The target is a PDZ domain-containing protein from an unclassified Mesorhizobium.

Target sequence: MELMVQLAEANTVSMRLIKGEGLLAGVVLTDISPDSAAYGRTDGAEIASVDPESNAAAAGLSAGDFIVSVDQHPVHSATQVAQSARRSDRLLLLGIFHGGGMQYVVVR

Starting minibinder sequence: SEVLEILEELEERGFIGGELSEEEEKHPAEVARRRGLILYMALKNLLKEEEDRELLREFYERVEEVESFEEYRRELREFMRRIRERRRSQ

Folding the sequences together gives this model.
């Protein structure tokens, strides 16, 4: 397994992978890719992968979803998602942009 | 019950009920629809009995038509009452 890291700025966006912790264990987050349909249309973080055995997967999170809020607070990067998620240890309410529509997922 | 625990947590944290902030008071019907959607999405895959699923469906259908946050509060109170009663029935 190899972590992809862009060390040189060839594009306008550097990609970074952030591993979720706690209630987001098993989720890998990244900033929104320039190649994504959501680029420039929404803020937040893209879900790069979800461990199929995680609570996050059981709650319905999927790769390709965009997290735009945590506990109803807007988030603007993968780092912010991870930081905001640490404030709760019983239940997270995630605002998710999926398939052009807004959804909510509760991770517990 | 797991359903009641989730509902109580969502309510305690102000995600489905509570007061409107100053900013939210500018768009009360939109806020009501968002809070109703949160409740719907939280429970739709958790409720296993058809009677509970029907209660949730009826709730969400009514919330989509509310014109005020007061109407939403009435719908929320009625939903909570009915789901609690089902947990008490024999």
């Amino acid at each position: 397994m190899e972590l992809m890291v862009q060390l040189a700025e060839a594009n306008t966006v550097s990609m970074r992978l952030i591993k979720g912790e706690g209630l987001l264990a098993g989720v890998v987050l990244t900033d929104i890719s320039p190649d994504s349909a959501a680029y420039g249309r929404t803020d937040g973080a893209e879900i790069a992968s979800v461990d199929p055995e995680s609570n996050a997967a059981a709650a319905g999170l999927s790769a390709g979803d965009f997290i735009v809020s945590v506990d109803q607070h807007p988030v603007h990067s993968a780092t912010q998602v991870a930081q905001s998620a640490r404030r709760s240890d019983r239940l997270l309410l995630l605002g998710i942009f999926h398939g052009g529509g807004m959804q909510y997922v509760v991770v517990r | 019950s797991e359903v009641l625990e989730i509902l109580e947590e969502l309510e305690e944290r102000g995600f489905i009920g509570g007061e409107l902030s100053e900013e939210e008071e500018k768009h009360p019907a939109e806020v009501a629809r968002r809070r109703g959607l949160i409740l719907y999405m939280a429970l739709k895959n958790l409720l296993k009995e058809e009677e509970d699923r029907e209660l949730l469906r009826e709730f969400y259908e009514r919330v989509e038509e509310v014109e005020s946050f007061e109407e939403y509060r009435r719908e929320l109170r009625e939903f909570m009452r009915r789901i609690r009663e089902r947990r008490r029935s024999q």

All structures and binding outcomes here are computed predictions, not measurements.

The first candidate makes the mutation E2W in the binder's first helix, where Glu2 only grazes target Arg108. Introduced into this binder, E2W is a predicted setback for binding. Trp2 does rest against Arg108, but that may not repay the loss of a negative charge near an arginine.

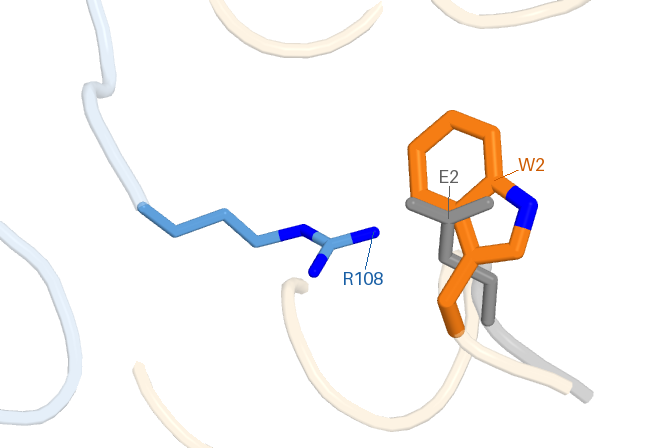
E2W beside target Arg108, with the old side chain in gray, the new one in orange and the target in blue. Throughout, dashed lines are the polar contacts of just the one model drawn; the text counts only contacts that most of the models share.

Next comes E9N/F15Y. Glu9, in helix 1, lies against target Arg90 and Leu91 and forms a salt bridge with the arginine, while Phe15, in the following loop, contacts target Asp71, Gln72 and Leu93. Once E9N/F15Y is made, the modelled interaction is undermined. Tyr15 keeps the ring's contacts and adds a hydrogen bond to Asp71, but Asn9 retains only Leu91. The lost salt bridge is a plausible cause, though the paired mutations leave that open.

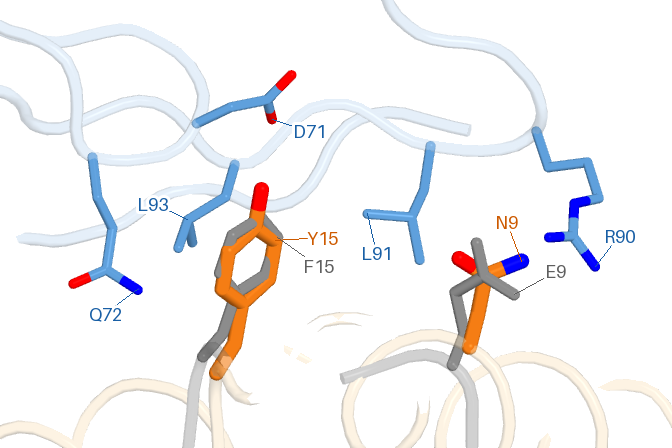
E9N/F15Y with target Asp71, Gln72, Arg90, Leu91 and Leu93.

L46R changes a binder loop residue that has no lasting contact with the target. Set against the starting design, the variant is predicted to bind tighter. Arg46 donates a hydrogen bond to the backbone of target Val106, so its long, polar side chain probably supplies an attachment that leucine cannot. This becomes the working design.

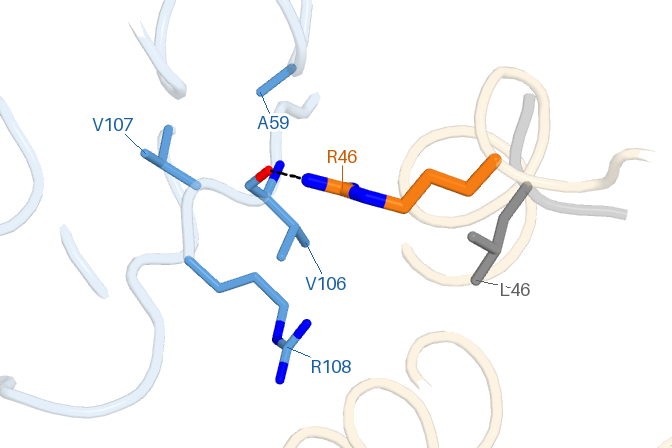
L46R with target Ala59, Val106, Val107 and Arg108.

M41D/F69Y alters Met41, which sits in helix 3 against target Gln103 and Tyr104, and Phe69, which is off the interface in helix 5. For this variant, predicted affinity rises. Asp41 keeps both neighbors and adds a hydrogen bond to the backbone of Tyr104, while Tyr69 stays out of contact. A carboxylate is a good partner for an exposed backbone NH on a strand, which could explain the gain, though neither mutation is tested alone. Both join L46R in the working design.

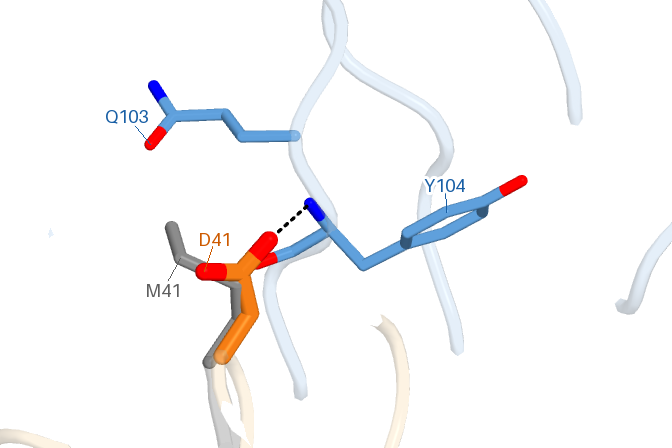
M41D with target Gln103 and Tyr104.

F15Y by itself adds a hydroxyl to the loop ring that meets target Asp71, Gln72 and Leu93. The binder bearing it is expected to stick about as well as the working design, which keeps Phe15. Tyr15 covers the same residues, so the hydroxyl seems to add little. This also points to E9N as the likelier culprit in the earlier pair.

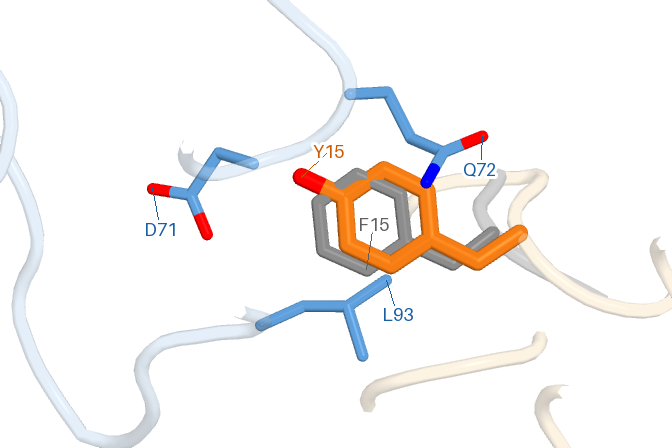
F15Y with target Asp71, Gln72 and Leu93.

R13E/F15V replaces that same ring along with Arg13, a helix 1 residue that forms a salt bridge with target Asp71 and a hydrogen bond with target Ser88. The pair is a large setback for predicted binding. Glu13 holds on to nothing, and Val15 merely brushes target Gln72 and Leu93. Placing an acid near Asp71 and shrinking the ring could both contribute.

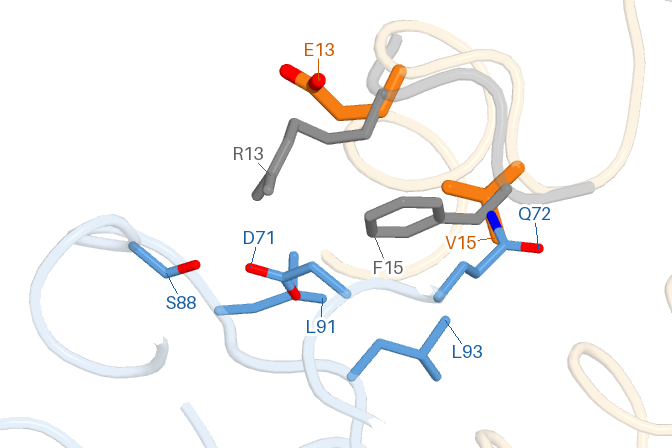
R13E/F15V with target Asp71, Gln72, Ser88, Leu91 and Leu93.

F15W puts a larger ring where Phe15 meets target Asp71, Gln72 and Leu93. Once it is made, the computed interaction is roughly preserved, and the working design stands. Trp15 touches the same residues, while binder Arg13 loses its bond to target Ser88. This patch appears to accept different aromatic rings without rewarding extra size.

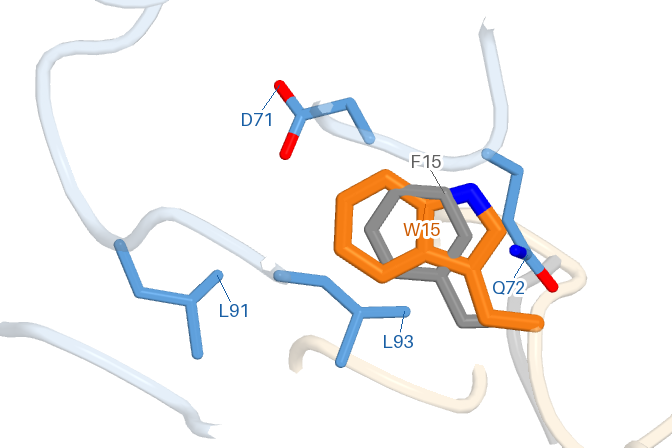
F15W with target Asp71, Gln72, Leu91 and Leu93.

E9R/F15Q reverses the charge that pairs with target Arg90 and swaps the ring on target Asp71, Gln72 and Leu93 for an amide. Compared with the working design, this variant is predicted to bind far more weakly. It cannot be placed reliably on the target, so its contacts are unknown. Repulsion from Arg90 and lost aromatic packing are reasonable guesses.

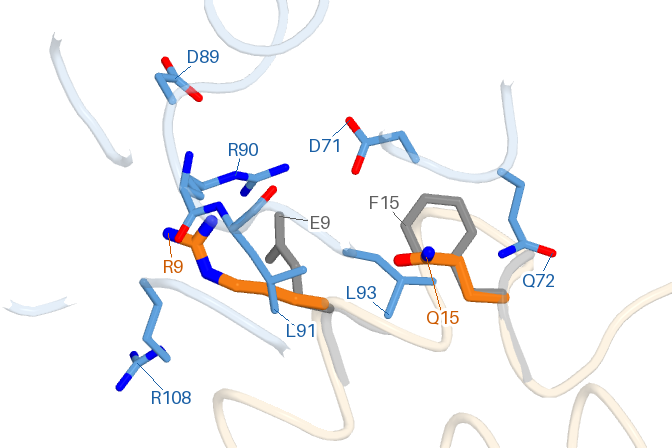
E9R/F15Q laid onto the earlier design's pose, near target Asp71, Gln72, Arg90, Leu91 and Leu93.

I6W/E9L changes helix 1, where Ile6 leans on target Arg108 and Glu9 meets target Arg90 and Leu91. Predicted affinity falls relative to the working design. Trp6 reaches target Val106 as well as Arg108, and Leu9 lies against Arg90, Leu91 and Arg108. However, leucine cannot form the Arg90 salt bridge. Binder Glu2 also loses the bridge it makes to Arg108 in the working design, and binder Arg46 loses its backbone bond. The added packing apparently fails to replace these polar links.

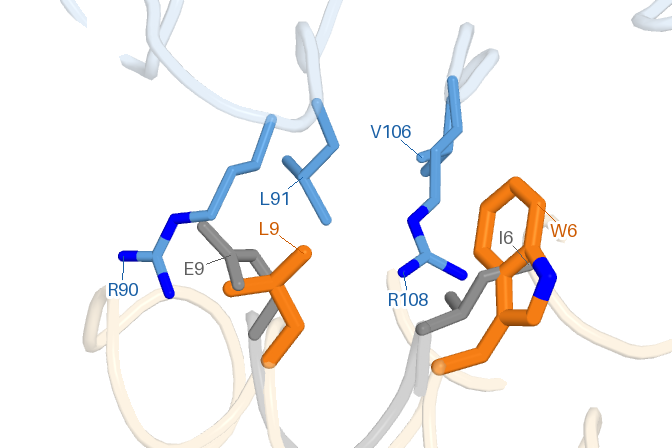
I6W/E9L with target Arg90, Leu91, Val106 and Arg108.

I38R replaces a helix 3 isoleucine nestled against target Leu93 and Tyr104. The binder bearing it is expected to stick worse than the working design. Arg38 keeps those contacts and hydrogen-bonds to target Gln72, but binder Arg34 loses its own bond to Gln72. The mutation thus seems to trade one bond for another while putting a charge on a hydrophobic patch.

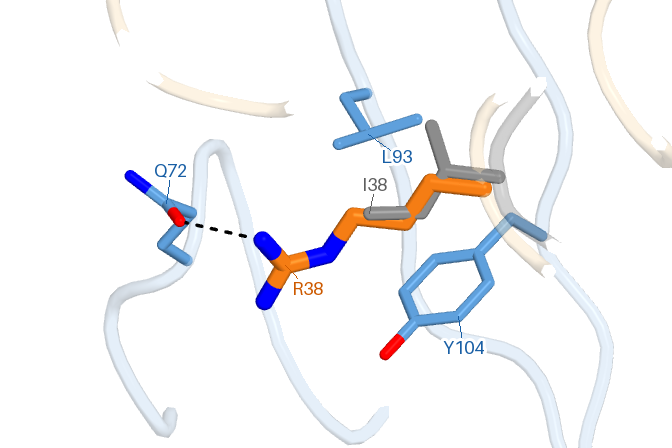
I38R with target Gln72, Leu93 and Tyr104.

E12Y/D41I changes Glu12, a helix 1 residue without a stable target partner, and Asp41, which touches target Gln103 and bonds to the backbone of target Tyr104. Together they are a major predicted setback. Tyr12 finds no partner, and Ile41 keeps only its packing against Tyr104. Binder Leu37 also leaves Tyr104, and binder Glu9 loses its salt bridge. The missing backbone bond is a likely factor, although E12Y is not tested separately.

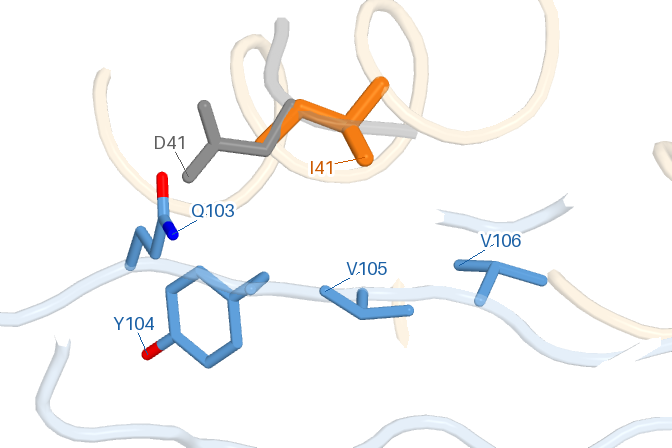
D41I with target Gln103, Tyr104, Val105 and Val106.

E12K reverses the charge of the unengaged Glu12. Once it is made, the modelled interaction stays much as in the working design, so it is not adopted. Lys12 makes no lasting contact either, which probably explains the indifference.

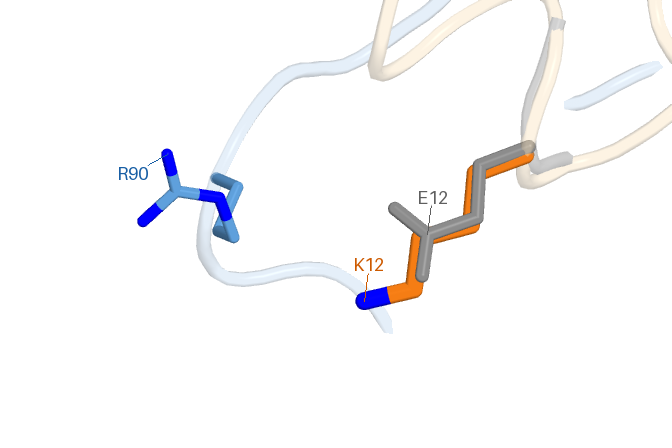
E12K with target Arg90.

E12N gives the same free position a neutral amide. The variant and the working design are predicted to bind about equally, and Glu12 stays. Asn12 also remains clear of the target, suggesting that charge matters little here.

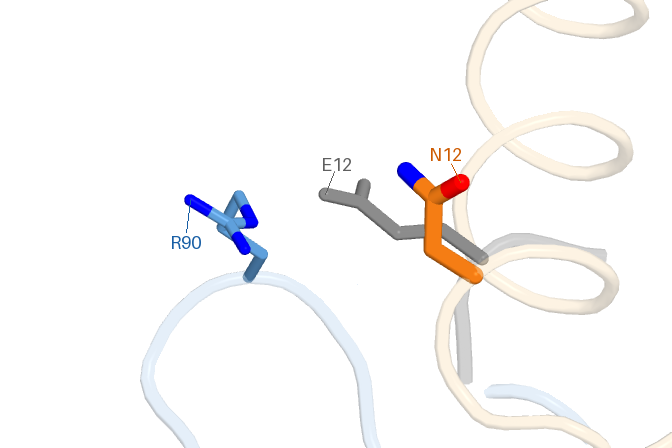
E12N with target Arg90.

L10Q/A42V alters Leu10, in helix 1 against target Leu91, and Ala42, in helix 3 against target Val106. For this variant, predicted affinity falls sharply. No dependable bound arrangement emerges, so contacts cannot explain the drop. Glutamine may spoil a hydrophobic contact, valine may crowd a space that fits alanine, or both.

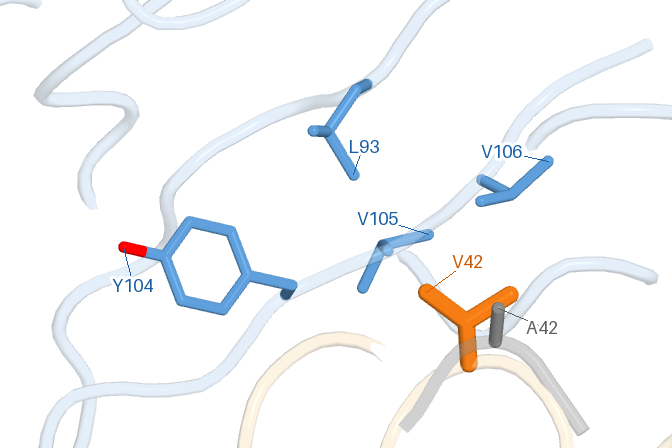
A42V laid onto the earlier design's pose, with target Leu93, Tyr104, Val105 and Val106.

E5Y/E12K replaces Glu5, which forms a salt bridge from helix 1 to target Arg108, together with the unpaired Glu12. This binder is expected to stick about as well as the working design and is not carried forward. Tyr5 lies against target Arg90 and Arg108 and bonds to the Arg90 backbone, while binder Ile6 gains contact with target Val106. These gains may offset the lost bridge and the closeness of Lys12 to the positive Arg90.

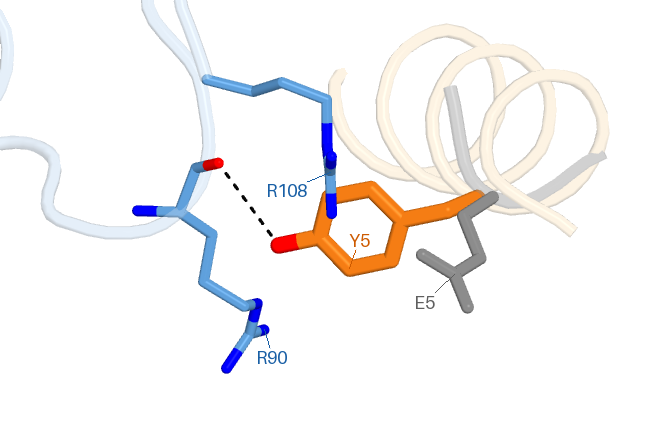
E5Y with target Arg90 and Arg108.

E5R turns that same acidic partner of target Arg108 into an arginine. Side by side, the variant and the working design are predicted to bind about the same, so Glu5 remains. Arg5 sits near Arg108 despite their like charges, suggesting that this salt bridge contributes little.

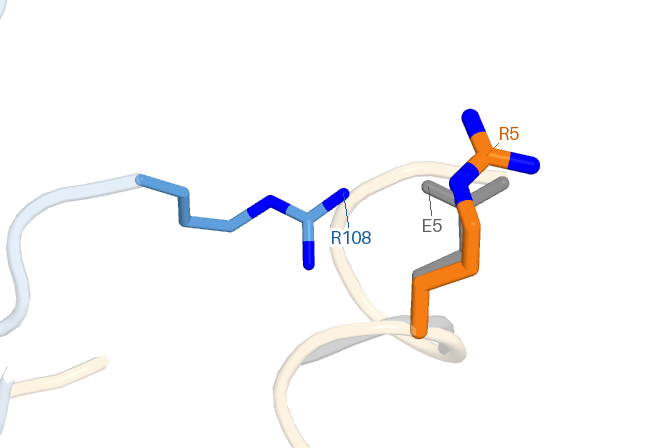
E5R with target Arg108.

The best design overall carries M41D/L46R/F69Y. It has a confidently modelled interface and is predicted to bind far better than the starting design.

Final sequence: SEVLEILEELEERGFIGGELSEEEEKHPAEVARRRGLILYDALKNRLKEEEDRELLREFYERVEEVESYEEYRRELREFMRRIRERRRSQ

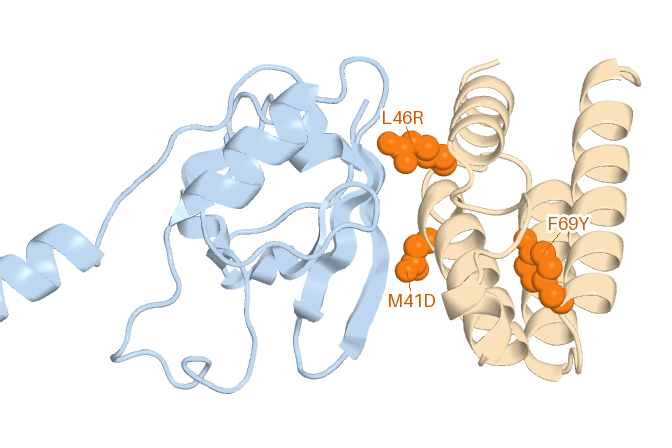
The final complex, with the target in pale blue, the binder in pale orange and the M41D/L46R/F69Y side chains as orange spheres.

Against this target, the predictions favor hydrophobic packing flanked by well-placed polar groups. Binder Leu10, Phe15, Leu37, Ile38 and Ala42 cover target Leu91, Leu93, Tyr104 and Val106, and position 15 accepts phenylalanine, tyrosine or tryptophan. Side chains that hydrogen-bond to the target's backbone also appear valuable: Arg46 most clearly, and probably Asp41. Evidence from paired mutations supports keeping an acid at binder position 9 for target Arg90 and an arginine at 13 for target Asp71. Binder positions 5 and 12 look more forgiving.

The predictions disfavor tryptophan at binder position 2, arginine at 38, and trading polar links for hydrophobic bulk. With less certainty about the individual mutations, they also argue against removing the ring at 15, making 10 polar or enlarging 42.